# A helical minibinder against a DUF1874 protein

The starting design was a 93-residue minibinder that laid its first two helices against a DUF1874 domain-containing protein from Chloroflexota. None of the binders described here was made or assayed, and all structures and effects on binding are predictions.

Target sequence: MTTYLGNALSLNMFDIGADGLQIDIRPILPAEIPADAISIIGHEDMAALVARVLGRVVYVNRESVTLTQGDILFVAQYRGPRLAAGETQLPSGAKLEFYRVTTKRSS

Starting binder: MNKHEEGKFLAKLAKSLNGLLPLFASLFPSPGDLIELVNSFVSKVTKYEKDEVKEKISKKAKKFGVNGDKIFEVLYARFEKLRKEFLEELAKQ

Structure prediction before any mutation:
Amino acid sequence: MTTYLGNALSLNMFDIGADGLQIDIRPILPAEIPADAISIIGHEDMAALVARVLGRVVYVNRESVTLTQGDILFVAQYRGPRLAAGETQLPSGAKLEFYRVTTKRSS
Amino acid sequence: MNKHEEGKFLAKLAKSLNGLLPLFASLFPSPGDLIELVNSFVSKVTKYEKDEVKEKISKKAKKFGVNGDKIFEVLYARFEKLRKEFLEELAKQ
Repeated sequence: MTTYLGNALSLNMFDIGADGLQIDIRPILPAEIPADAISIIGHEDMAALVARVLGRVVYVNRESVTLTQGDILFVAQYRGPRLAAGETQLPSGAKLEFYRVTTKRSS
Repeated sequence: MNKHEEGKFLAKLAKSLNGLLPLFASLFPSPGDLIELVNSFVSKVTKYEKDEVKEKISKKAKKFGVNGDKIFEVLYARFEKLRKEFLEELAKQ
């Protein structure tokens, strides 16, 4: 079991077999994200912004991952205007929303 | 160390350094500034030579009105200890 923290969700992050895959996405509070989650946030400004909001280190890591059963992906979803280069604080009117993503075989 | 092993190591390092934040909290104008400094350290420490990381961290600390030299040495000592332990664990596998 591996726990990740990312800022995006895409189909290439899943092993979707011939029988399909159930994906559970639930909104969560930032405090629910484990301190030992592996960052897969690939952009420095986004990692720094998430780090400030969480009040803890969130480093840059351009790792491609495929979630397997038992893995957990936490997603920090940015909603707001496009971040300027070098911006590490949440812009006015923007927000971060946090989700937990898990998978289950469709059998 | 491959990319996946590096990601696991950086998670351990980040967790360990998060535990050190109270030691430095009173030196910074805000908790967010300290977080940004340590975050920059973790994001750079495996990608640059020690002296380059020290220069980058000292420059960022100065931006917050903080002398970063001692902070850097504490962070780097923890990094070296954890890197050694992590590599030893990999060698047992």

The interface centred on the target loop from G55 to E63. Binder L10, A14, V38 and V42 gathered around target V57 and Y59, while binder N18, N39 and S43 hydrogen-bonded to the loop's backbone. Nearby, binder I35 rested on target A51, G55 and R56. Salt bridges joined binder D33 and E36 to target R52, and binder K44 to target E44.

Each round altered the best design so far, called the template.

## Round 1: L10H

L10H, in helix 1, weakened the modelled interaction. Histidine still lay against target Y59, but binder A11 lost its contact with target I38. The rigid, polar ring may have been a poorer partner for the tyrosine than leucine's aliphatic chain. Leucine was retained.

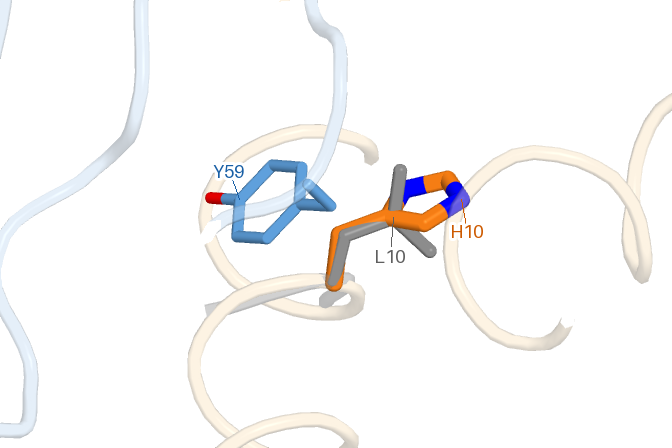
L10H beside target Y59, with the old side chain in gray, the new one in orange and the target in blue. Here and below, any dashes link polar atoms that lie close in one sampled model; the description keeps to bonds found in a majority of the models.

## Round 2: K3L

With K3L, predicted affinity was essentially unchanged, and the template stood. This helix 1 lysine only grazed target R62 and E63, and leucine merely brushed E63, so little was at stake.

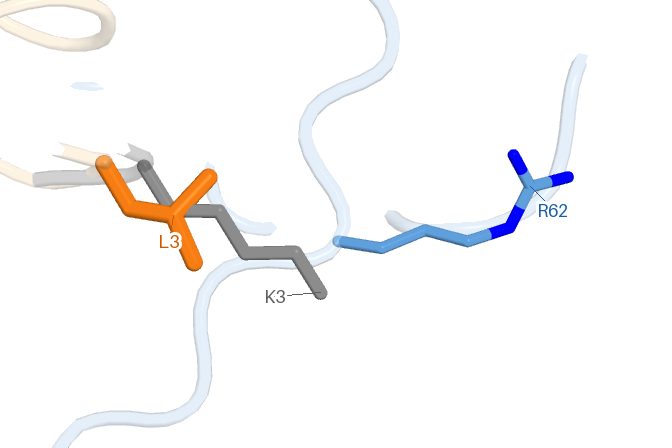
K3L near target R62.

## Round 3: K8I

K8I made no appreciable difference to the modelled interaction and was dropped. Both side chains skimmed target I38 from helix 1, and the added hydrophobicity brought no closer packing.

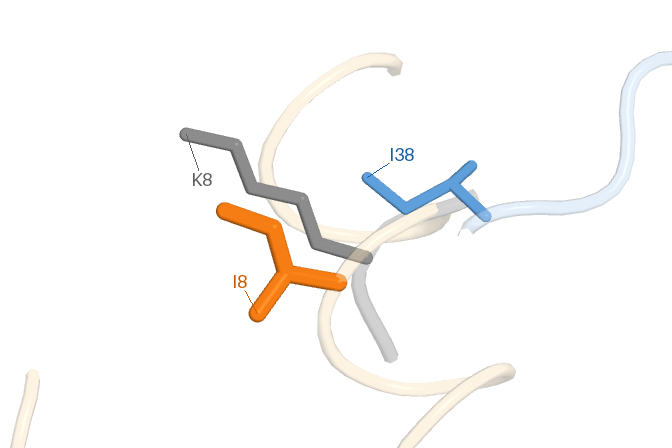
K8I near target I38.

## Round 4: K47F

The helix 2 mutation K47F was expected to leave affinity about level, and was not kept. Lysine had marginal contact with target V60, while phenylalanine found no lasting partner. Elsewhere, binder N39 gained packing against target V57, and binder A11 parted from target I38.

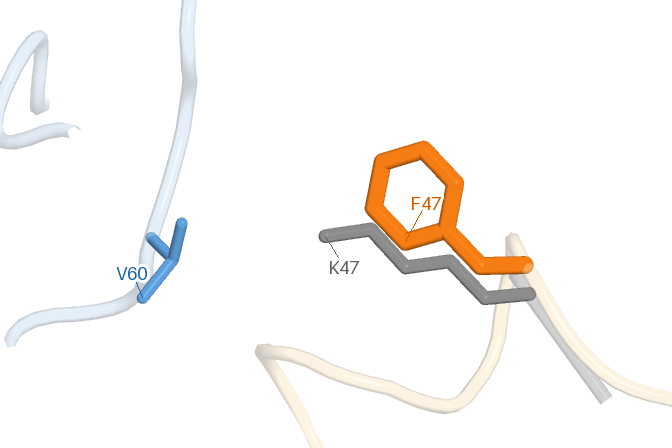
K47F near target V60.

## Round 5: V42I

The modelled interaction became weaker with V42I, so valine stayed in helix 2. It had touched both target V57 and Y59, whereas isoleucine kept only Y59. Helix 1 suffered too: binder G7 lost its backbone hydrogen bond to Y59, and binder A11 and A14 lost their packing against target I38 and V57, respectively. The extra carbon probably crowded a closely fitted site.

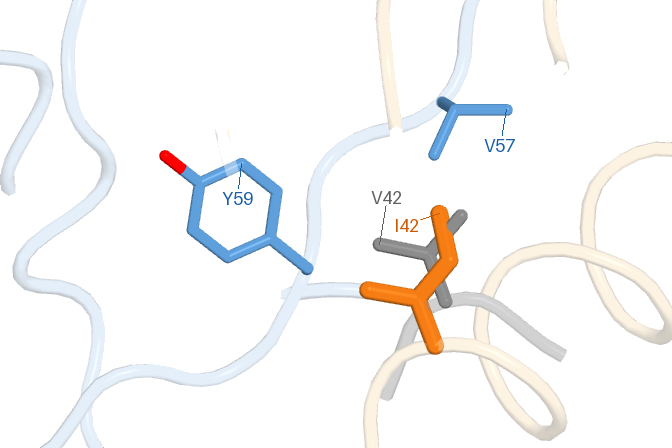
V42I with target V57 and Y59.

## Round 6: N39Y

N39Y was expected to reduce affinity and was rejected. From helix 2, asparagine had hydrogen-bonded to the backbone of target V58 and Y59. The variant could not be placed reliably on the target, so its contacts were unknown, but a bulky, rigid ring may not have fitted so near the loop.

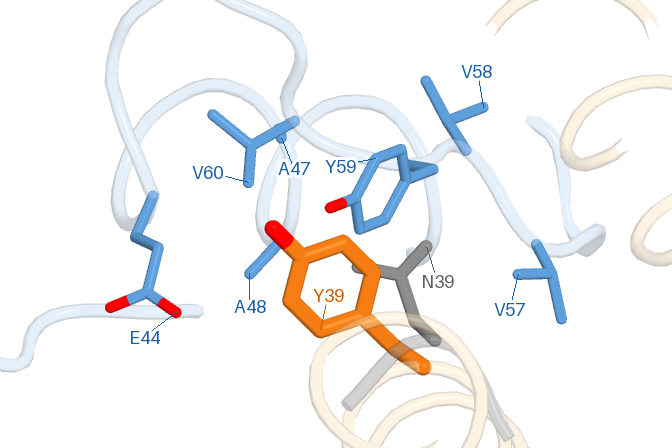
N39Y among target E44, A47, A48 and V57 to V60.

## Round 7: A14V

A14V gave a weaker modelled interaction, leaving the template as it was. The helix 1 alanine had nestled against target V57 and Y59, and no dependable binding arrangement emerged with valine. A space suited to a methyl group was plausibly too tight for a branched side chain.

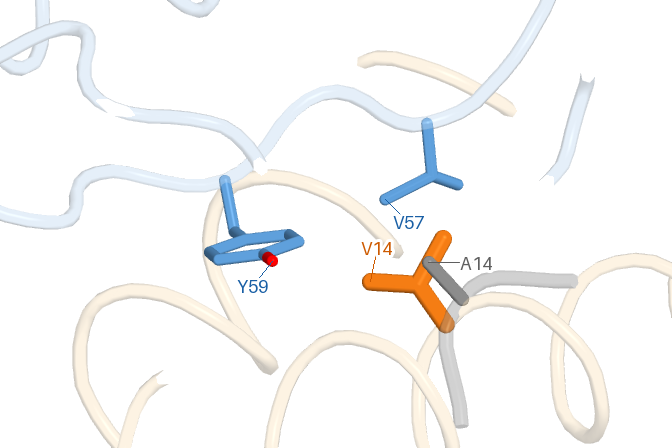
A14V with target V57 and Y59.

## Round 8: L10K

Predicted affinity held roughly steady with L10K, which was not adopted. Lysine preserved the packing against target Y59 and added a hydrogen bond to the backbone of target V60. Its flexible hydrocarbon stem apparently replaced leucine better than histidine had, although the new bond brought no net benefit.

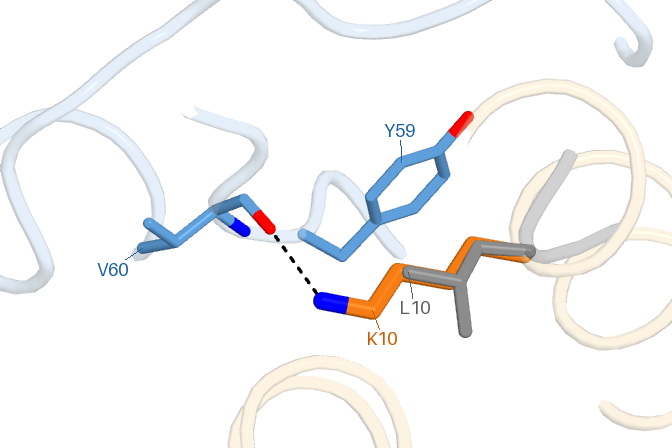
L10K with target Y59 and V60.

## Round 9: K3I and L21K

Together, K3I and L21K left the modelled interaction much the same, and neither was carried forward. Both helix 1 positions had made little or no contact. Now I3 leaned on target E63, and K21 hydrogen-bonded to the backbone of target G55. Such peripheral contacts may be worth little where water competes for the same groups.

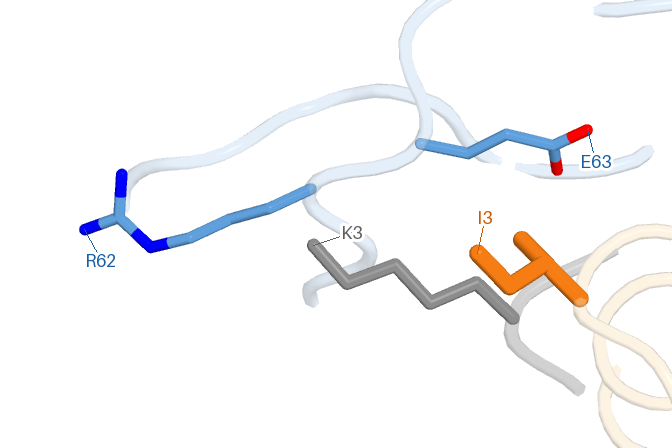
K3I near target R62 and E63.

## Round 10: G7S

G7S strengthened the modelled interaction and entered the template. Serine kept glycine's backbone hydrogen bond to target Y59 and added hydrogen bonds to target N61 and E63. Binder K3 also gained a bond to N61. The small hydroxyl seemed well placed for this polar end of the loop, and replacing glycine may also have steadied helix 1.

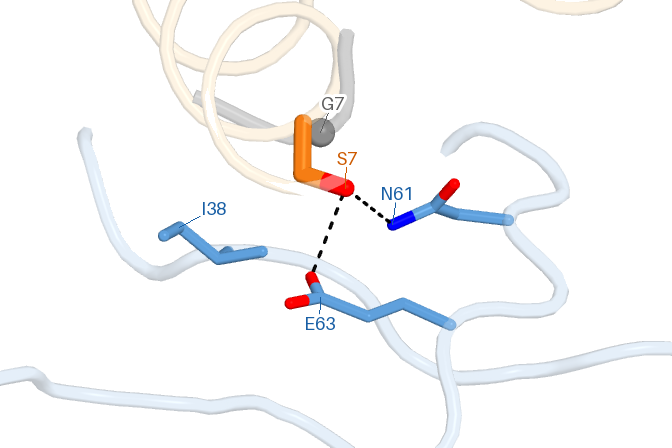
G7S with target I38, N61 and E63.

## Round 11: G32Q and I35T

The helix 2 pair G32Q and I35T was expected to reduce affinity sharply and was discarded. Glutamine pressed against target R52, which glycine had scarcely reached, while position 35 traded target A51 and G55 for R56 and V57. Binder D33 and E36 lost their salt bridges to R52, and binder K15 lost contact with target A35. Glutamine may have disturbed the arginine, or threonine may have offered too little nonpolar surface; the effects could not be separated.

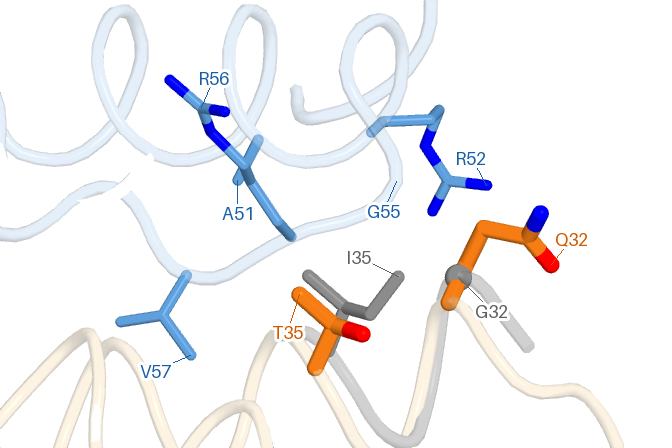
G32Q and I35T with target A51, R52, G55, R56 and V57.

## Round 12: N18D and N39M

Combining N18D with N39M made the modelled interaction stronger, and both joined the template. In helix 1, D18 reproduced asparagine's packing against target R56 and V57 and its bond to the V57 backbone. M39 gave up the backbone hydrogen bonds at its position but spread across target E44, A48, V58 and Y59.

Binder E36 also reached target A48, although binder S7 lost its backbone bond to Y59 and binder V42 its contact with V57. Broader packing by flexible methionine, or a negative charge beside R56, could have helped, but neither mutation was tried alone.

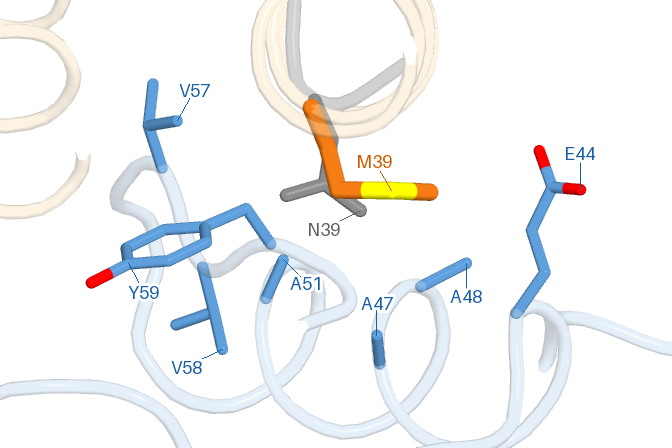
N39M among target E44, A47, A48, A51 and V57 to Y59.

## Round 13: L10V

After L10V the modelled interaction was far weaker, so leucine remained. It had been resting on target Y59, whereas the valine variant had no trustworthy placement. Since lysine had been tolerated earlier and histidine had not, the position seemed to need an aliphatic chain with enough reach. Valine is shorter and also less comfortable in a helix.

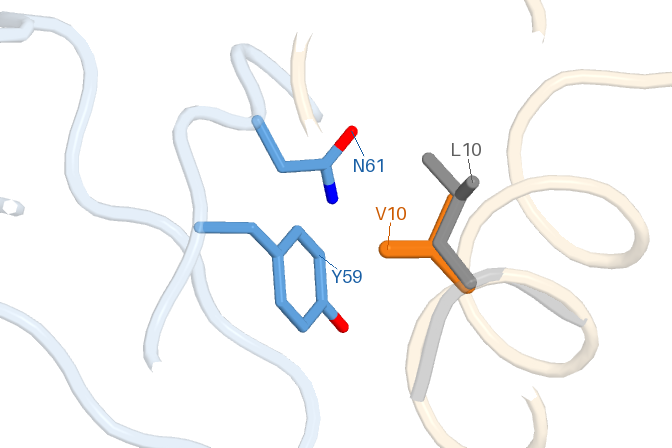
L10V laid onto the template's pose, with target Y59 and N61.

## Round 14: K81I

K81I was predicted to be about neutral for affinity and was set aside. Neither residue at this helix 4 position made sustained contact with the target.

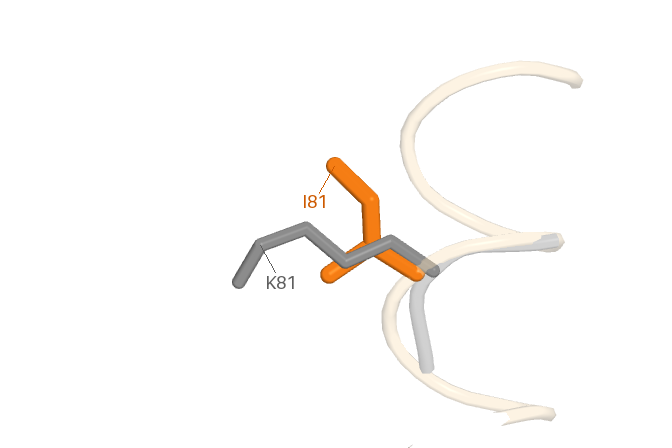
K81I, with no target residue close enough to be drawn.

## Round 15: D51E

Expected affinity hardly moved with D51E, and the template was unchanged. Neither acid engaged the target from helix 3. Binder S7 regained its backbone hydrogen bond to target Y59, without evident benefit.

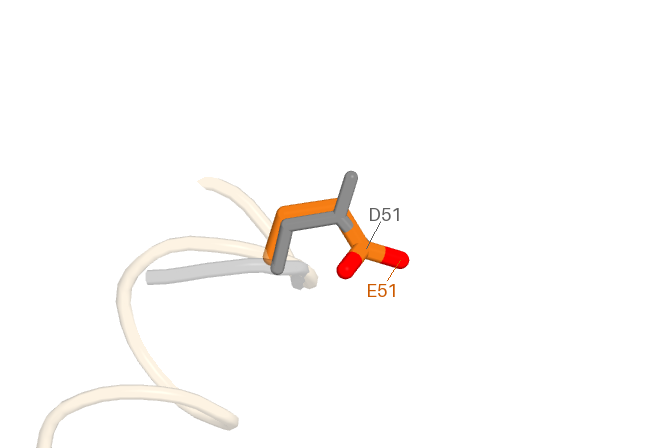
D51E, with no target residue within drawing range.

## Round 16: M39S

M39S was expected to enhance affinity and was kept. Serine surrendered methionine's broad packing and restored a hydrogen bond to the backbone of target V58, while binder H4 lost packing against target E63. A compact polar group may have let helix 2 settle more comfortably, though the contacts alone did not explain why the trade paid off.

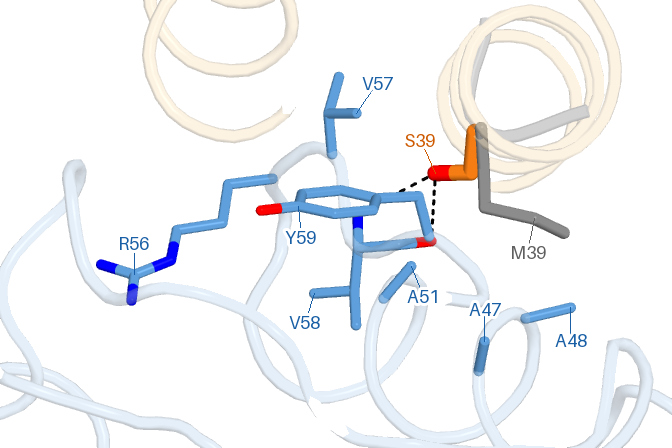
M39S among target A47, A48, A51 and R56 to Y59.

## The resulting design

The best design came from round 16 and differed from the start by G7S, N18D and N39S. Its modelled interaction was far stronger than the original's, and its interface was predicted with confidence.

Final binder: MNKHEESKFLAKLAKSLDGLLPLFASLFPSPGDLIELVSSFVSKVTKYEKDEVKEKISKKAKKFGVNGDKIFEVLYARFEKLRKEFLEELAKQ

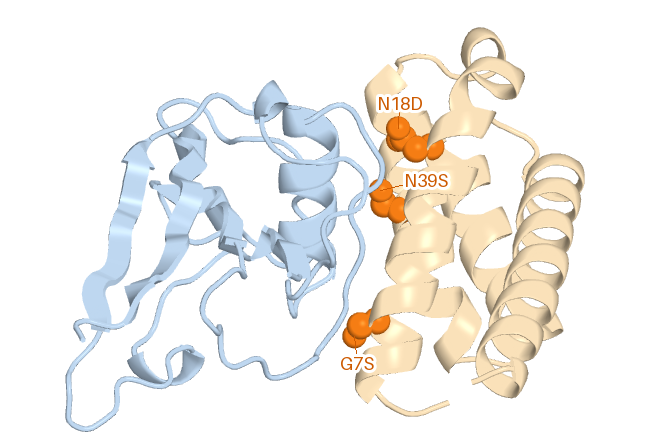
The final complex, with the target in pale blue, the binder in pale orange and the side chains changed by G7S, N18D and N39S as orange spheres.

## What this target wants from a binder

The predictions favored closely fitted nonpolar side chains around target V57 and Y59: leucine at binder position 10, alanine at 14 and valine at 42, alongside the untested V38. Around this core they favored small hydrogen-bonding groups, with S7 facing target N61 and E63 and S39 facing the target V58 backbone. Binder D18 and S43 also held the loop's backbone. The best design kept binder I35 on target A51, G55 and R56, the acids D33 and E36 against target R52, and K44 against target E44.

The predictions argued against histidine or valine at binder position 10, extra bulk at 14 or 42, tyrosine at 39, and the pairing of G32Q with I35T. They offered no reward for hydrophobic replacements at the fringe positions 3, 8 and 47, or for the changes tried away from the interface.